Engineer: How does a small binder grip a surface that mixes acids, bases, amides and exposed rings, where a side chain suited to one spot may clash with the next? The target is a YhcH/YjgK/YiaL family protein from Coriobacteriales.

Target sequence: MIYDGMAGVERYGGLYRGFDVLIDWLGKNDYRALEAGRHEILGDRVFALAQDATTRRRGDAHYEAHRRYMDLQVDVEGYEAFLVTPGATEPLSPYDEGADKQYLDVAVGNDDEFGGELGHGRFALFVVGEPHMPNLAPAGMEPGPIRKVCFKILADELWD

Starting minibinder: MKENMTLAEAIKYFLERGYEIIVGLADGGTQRYDIYDLSDEIEKKPVERHAENPEKKLVVLYIN

In silico complex, binder last:
């Protein structure tokens, strides 16, 4: 993963083809102004999902991973927490091609979780195959409303 | 389950069978739903598809 301030996205130029497209778009457009729904940036290769959501407690949340797209997640209103794990996971649901998503459990003996907060002008980039758990209520906060953008970035391996 | 179930109908069907339910967006969005506190609008949405893990007694219901 990459975890940084939105003002710093240009640091990551040259890492991923679709991330370069998104970085250029961010320099010309205000992601905070996106209405709810899907917004194309470069067809199906790079697009935004602008959403209203509700944060959840850790016990009500699940890890997920993607196979085709990376996620760049940023909050427009409110605060959320996220977790990632570099440790072993096991399938909780079948992979769904339409959503490009599989829900996961941490495997027995995997205690290796880390994370951070979003909603401070920060983003998290989750790469293909990376188990992540967003939409958590931050420590000391009750579940509550957020408004966020999830940018979908097609993996370089699938670009052509 | 029956074809063309609403989200409310599918939730009832799977809860009666002891399943944990995840409501996911068919397009891959990150919206989270509390199945015990759904608006009328959301409850009436058709389930586009579902995916079960019977060993875990878990189902994902996908909506638009």
């Amino acid at each position: 993963m990459i975890y940084d301030g939105m003002a710093g996205v240009e640091r990551y130029g040259g890492l991923y083809r679709g991330f370069d497209v998104l970085i250029d778009w961010l320099g010309k457009n205000d992601y905070r102004a996106l209405e709810a729904g899907r917004h194309e940036i470069l067809g199906d290769r790079v697009f935004a999902l602008a959403q209203d959501a509700t944060t959840r407690r850790r016990g009500d949340a699940h890890y997920e991973a993607h196979r085709r797209y990376m996620d760049l997640q940023v909050d427009v209103e409110g605060y959320e927490a996220f977790l990632v794990t570099p440790g072993a996971t096991e399938p909780l649901s079948p992979y769904d091609e339409g959503a490009d998503k599989q829900y996961l459990d941490v495997a027995v003996g995997n205690d290796d979780e880390f994370g951070g907060e979003l909603g401070h002008g920060r983003f998290a980039l989750f790469v293909v195959g990376e188990p992540h758990m967003p939409n958590l209520a931050p420590a000391g906060m009750e579940p509550g409303p957020i408004r966020k953008v999830c940018f979908k970035i097609l993996a370089d391996e699938l670009w052509d | 389950m029956k074809e063309n179930m609403t989200l409310a109908e599918a939730i009832k069907y799977f809860l009666e069978r002891g399943y944990e339910i995840i409501v996911g967006l068919a397009d891959g969005g990150t919206q989270r739903y509390d199945i015990y506190d759904l608006s009328d609008e959301i409850e009436k949405k058709p389930v586009e598809r579902h995916a079960e893990n019977p060993e875990k007694k878990l189902v994902v219901l996908y909506i638009n």

Analyst: Both charge and shape have to match. The binder offers three strands, with a loop after the first that lies against target Q51, R56, K101 and N135. Every structure and outcome here is computed, and nothing about binding has been measured.

Engineer: With that design as the template, what do I22D and R49A do together?

Analyst: The mutant ranks far lower. On the first strand, I22 rests against target H62 and Y103, whereas aspartate finds no lasting partner. On the second, alanine gives up R49's salt bridge to target D96 and lies against target Q51 in a changed pose. Either loss could be responsible.

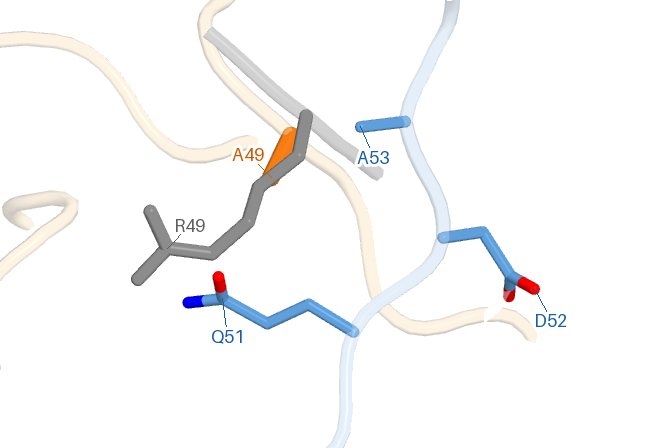
R49A near target Q51, D52 and A53, with the old binder overlaid on the new pose, the old side chain gray, the new one orange and target residues blue. Each close-up shows one of several predicted models, with close polar atoms joined by dashes; some don't hold up in repeat predictions, and the text doesn't count them.

Engineer: What about A26W in the loop?

Analyst: It ranks lower. Alanine only grazes target G98 and A99, and tryptophan does no more despite its large ring. The contacts don't explain the drop.

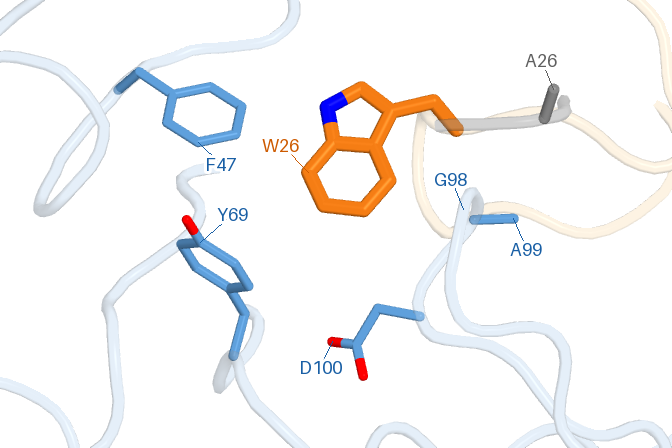
A26W near target F47, Y69, G98, A99 and D100, with the old binder overlaid on the new pose.

Engineer: And Q31M with V60T?

Analyst: That pair also ranks lower. Loop residue Q31 lies against target A53, a contact methionine fails to hold. On the third strand, threonine still meets target Y103, though it is more polar than valine. Binder R49 gains packing against target D96, but binder T30 loses its backbone hydrogen bond to target N135, so the loop may be less well seated.

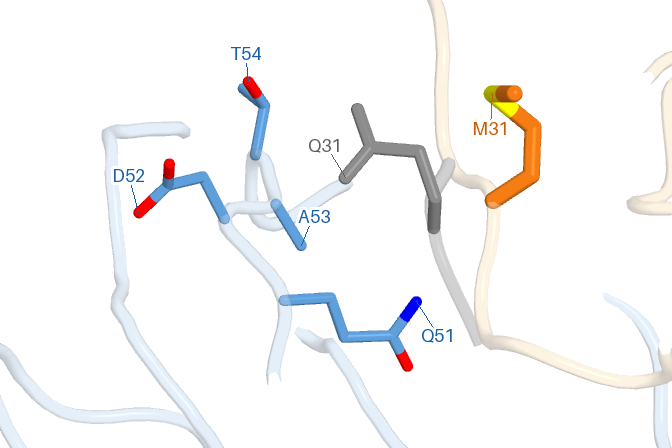
Q31M beside target Q51, D52, A53 and T54.

Engineer: How do E20K and Y62E fare?

Analyst: They rank far lower. On the first strand, E20 hydrogen-bonds to target H62, while lysine merely brushes target G59. On the third, Y62 leans on target D96, and glutamate puts a negative charge beside that acid. Repulsion and the lost bond are both plausible causes.

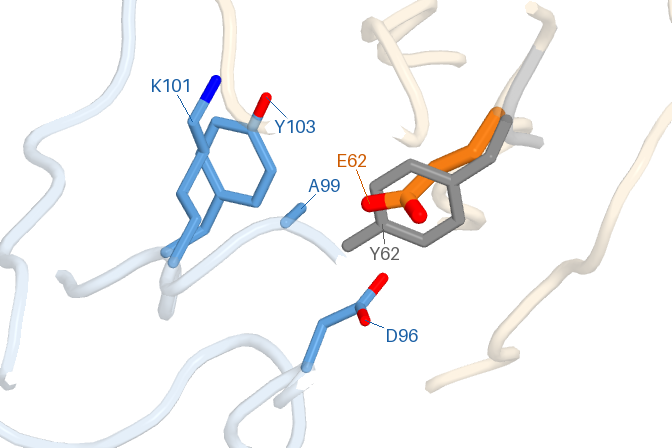
Y62E with target D96, A99, K101 and Y103.

Engineer: What happens with A51K on the second strand?

Analyst: The mutant ranks far lower. Alanine's methyl group sits against target P94, and with lysine there the complex has no reliable predicted arrangement. A long, charged side chain may not fit so close to the proline.

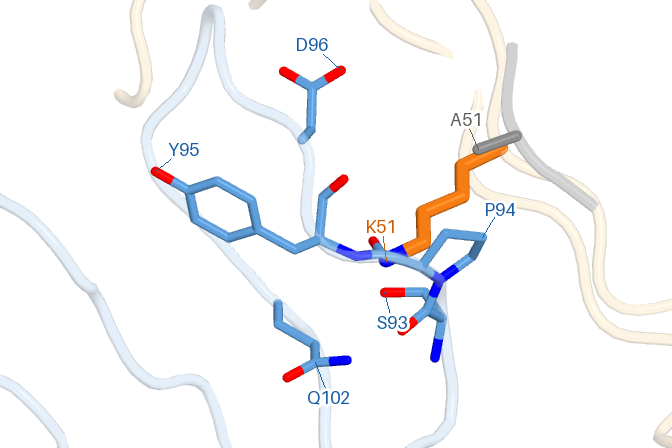
A51K near target S93, P94, Y95, D96 and Q102, with the mutant overlaid on the template's pose.

Engineer: Suppose it is A51L, together with A26M?

Analyst: This one ranks far lower too. Methionine in the loop skims target G98 and A99, as alanine does. Leucine keeps the contact with target P94 and reaches D96, to which binder Y62 gains a hydrogen bond. Those additions don't account for the fall. Size at binder position 51 may matter, but A26M could contribute.

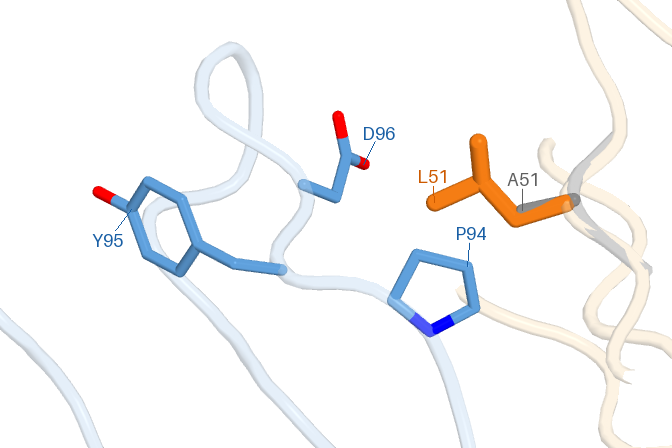
A51L beside target P94, Y95 and D96.

Engineer: What comes of L25M with G28L?

Analyst: It ranks lower. On the first strand, L25 lightly touches target Q51 and A99, and methionine keeps only the touch on A99. In the loop, G28 just skirts target L49, A99, K101 and K152, whereas leucine presses against target F47, Y69, A99 and D100. Meanwhile binder T30 loses its backbone hydrogen bond to target Q51. Replacing a flexible glycine may distort the loop, though neither mutation is isolated.

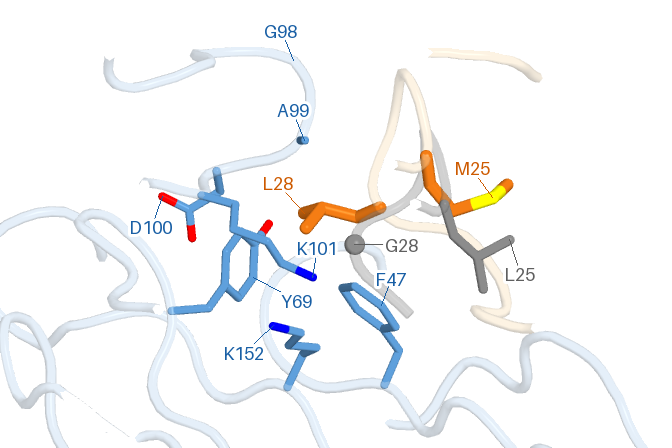
G28L and L25M with target F47, Y69, G98, A99, D100, K101 and K152.

Engineer: And L25M with T30N?

Analyst: This mutant ranks higher and becomes the template, with both mutations kept. M25 again only brushes target A99. In the loop, asparagine retains threonine's backbone hydrogen bonds to target Q51 and N135, but not its side-chain bond to Q51 or its contact with C150. Binder G28 gains a backbone hydrogen bond to target K101. The loop may settle better, but I can't credit either mutation alone.

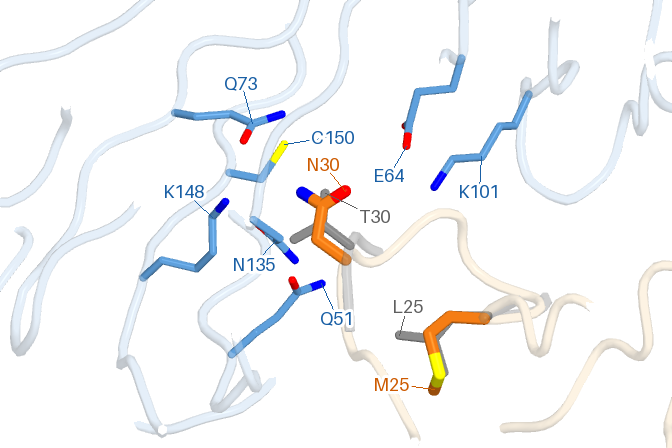
T30N and L25M with target Q51, E64, Q73, K101, N135, K148 and C150.

Engineer: On that template, what do G24A and A51K give?

Analyst: A far lower rank. In the template, first-strand G24 just reaches target Y103 and A51 rests on target P94, but the mutant's placement is too uncertain to read contacts from. A51K has that effect alone on the starting design, making it the likelier cause.

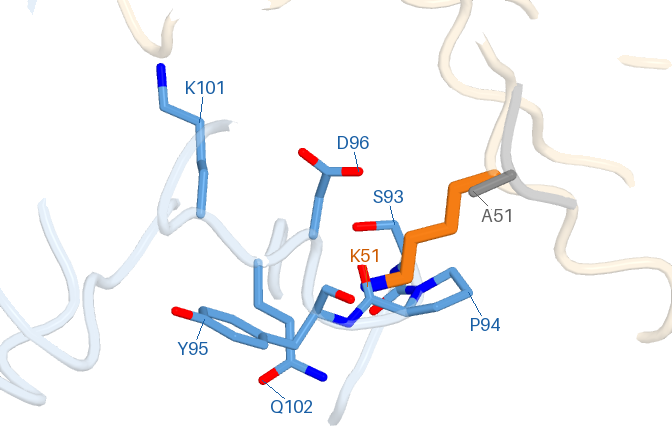
A51K near target S93, P94, Y95, D96, K101 and Q102, with the mutant overlaid on the template's pose.

Engineer: What about Y62I?

Analyst: It ranks far lower. Tyrosine's contact with target D96 disappears, and isoleucine lies against target R11 instead. Binder K56 also loses its salt bridge to target E90. The broad ring with its polar tip may help position the third strand in a way that a branched hydrocarbon cannot.

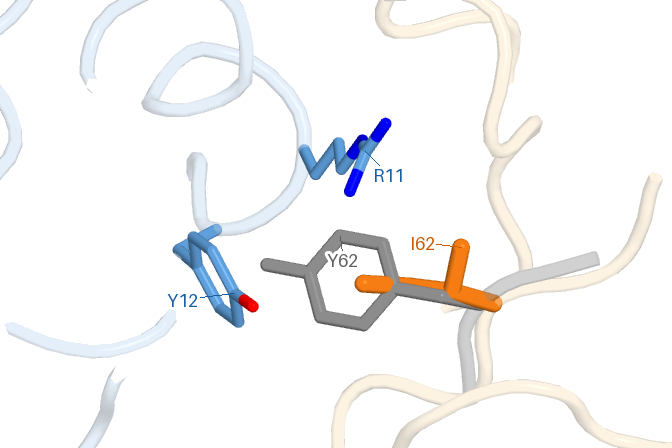
Y62I near target R11 and Y12, with the old binder overlaid on the new pose.

Engineer: And A51K by itself on this template?

Analyst: Again the mutant ranks far lower. The fit of alanine against target P94 gives way to a complex with no dependable pose, so lysine can produce the drop without G24A.

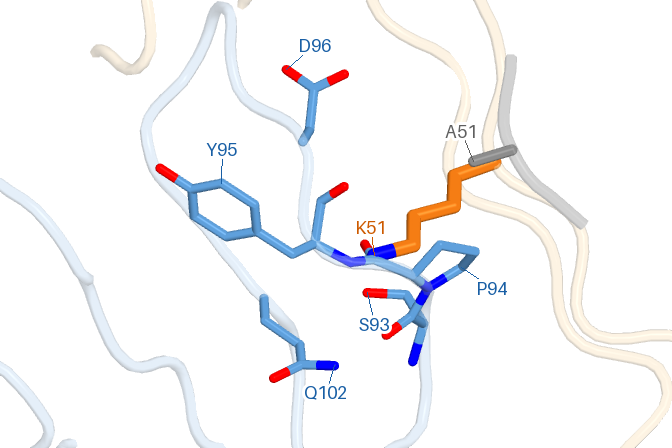
A51K near target S93, P94, Y95, D96 and Q102, with the mutant overlaid on the template's pose.

Engineer: Then G24A by itself?

Analyst: It ranks about the same, so the template keeps glycine. The added methyl turns a glancing touch on target Y103 into real packing. There seems to be room for it, but no clear benefit.

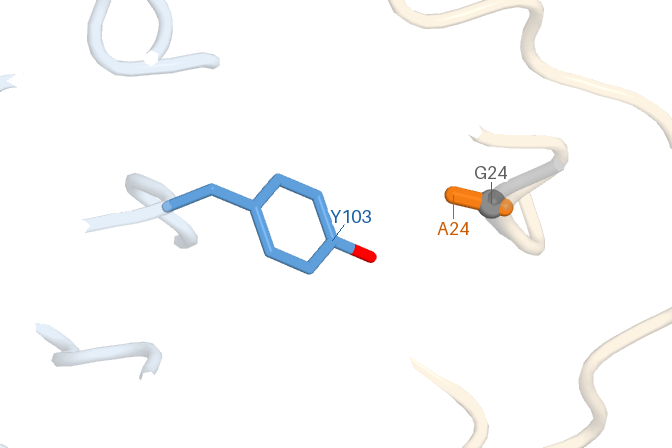
G24A beside target Y103.

Engineer: What does R32L do in the loop?

Analyst: The rank is essentially unchanged, and arginine stays. R32 lies against target R56 and N135, bringing two positive charges close together. Leucine keeps that packing without the charge, so removing the repulsion appears insufficient by itself.

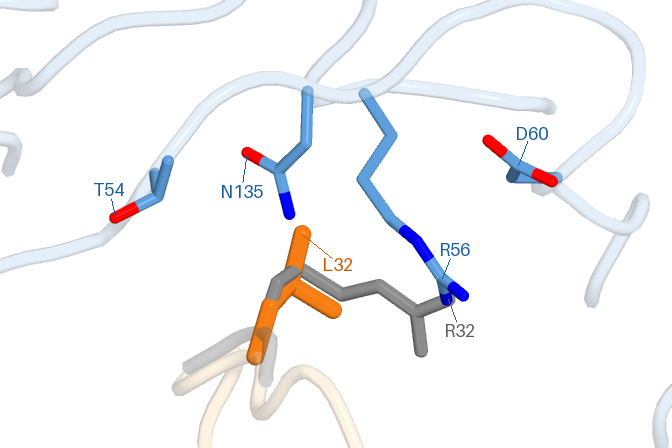
R32L with target T54, R56, D60 and N135.

Engineer: And N30L?

Analyst: It ranks level with the template, which keeps asparagine. The backbone hydrogen bonds to target Q51 and N135 survive, and leucine adds packing against target Q73 and C150. Binder Q31 gains a backbone bond to target Q51, while binder G28 loses its bond to target K101. These changes may cancel out.

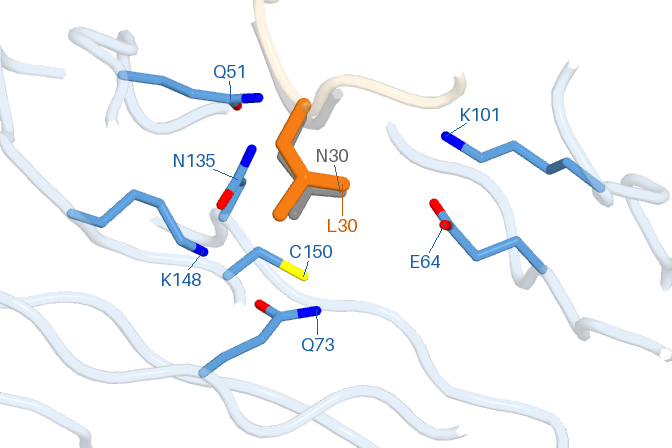
N30L with target Q51, E64, Q73, K101, N135, K148 and C150.

Engineer: How does R32E fare?

Analyst: It ranks far higher and becomes the template. Glutamate still lies against target R56, but now forms a salt bridge with it and hydrogen-bonds to target H62, while binder E20 loses its bond to that histidine. Along the loop, D27 gains contact with target L49, N30 bonds to target Q73, and G28's backbone bond moves from target K101 to K152. Since leucine makes no difference here, the gain probably comes from the acid's new partnerships.

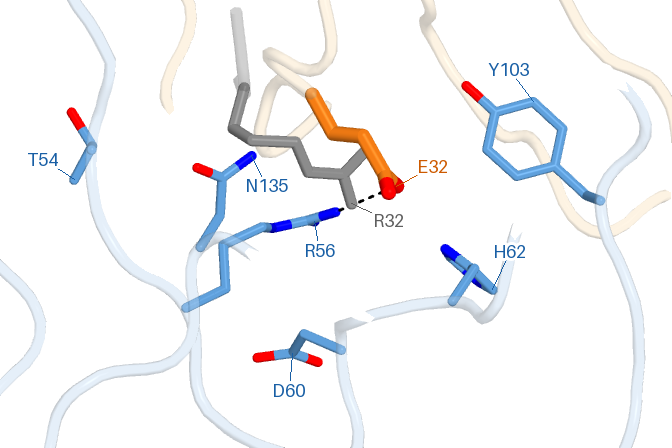
R32E with target T54, R56, D60, H62, Y103 and N135.

Engineer: What about D27N with Q31E, both in that loop?

Analyst: The pair ranks lower. Asparagine meets target L49 just as aspartate does. Q31 lies against target Q51 and A53, and glutamate trades that packing for a hydrogen bond to Q51. Binder E20 regains its bond to target H62 as binder E32 loses its own, and binder R49 stops packing against target D96. Moving the negative charge along the loop may unsettle E32, but the two mutations can't be separated.

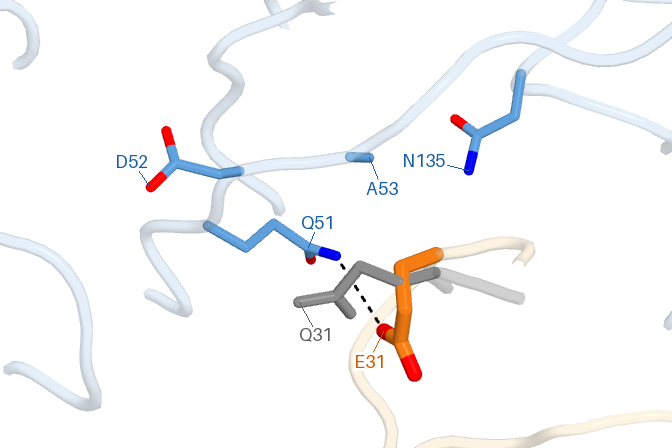
Q31E beside target Q51, D52, A53 and N135.

Engineer: Which design comes out best overall?

Analyst: The one carrying L25M, T30N and R32E. It ranks far higher than the start, and its interface is confidently predicted.

Final sequence: MKENMTLAEAIKYFLERGYEIIVGMADGGNQEYDIYDLSDEIEKKPVERHAENPEKKLVVLYIN

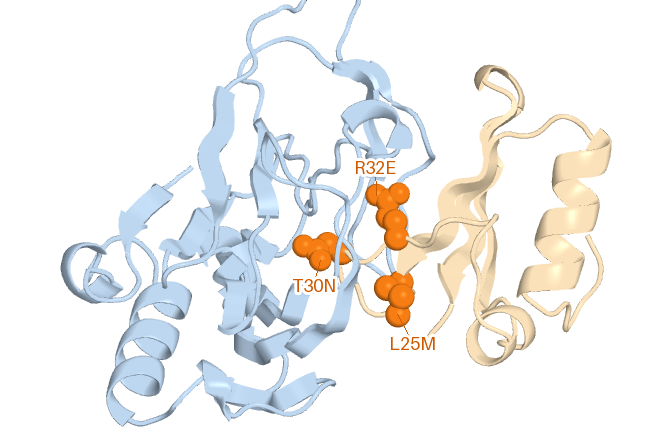
The final complex, with the target pale blue, the binder pale orange and the side chains that differ from the start as orange spheres.

Engineer: So what does this target want from a binder?

Analyst: The predictions favor an acid at binder position 32, facing target R56 and H62, and a loop whose backbone at 28 to 30 bonds to target K152, K101, Q51 and N135. Asparagine and leucine both suit binder position 30.

On the strands, they favor a small alanine at 51 against target P94 and tyrosine at 62 against target D96. The best design also sets nonpolar I22 and V60 against target Y103, and L58 against target L92 and S93. Its N53 bonds to the backbone of target L92, while basic R49 pairs with target D96, and K56 with target E90 and D105. None of those residues is mutated alone, so their individual worth is less certain.

The binder mutations to avoid are lysine at 51, isoleucine at 62 and tryptophan at 26. Leucine at 28 or 51, an acid at 22 or 62, and replacing Q31 are also suspect, though they appear only in pairs.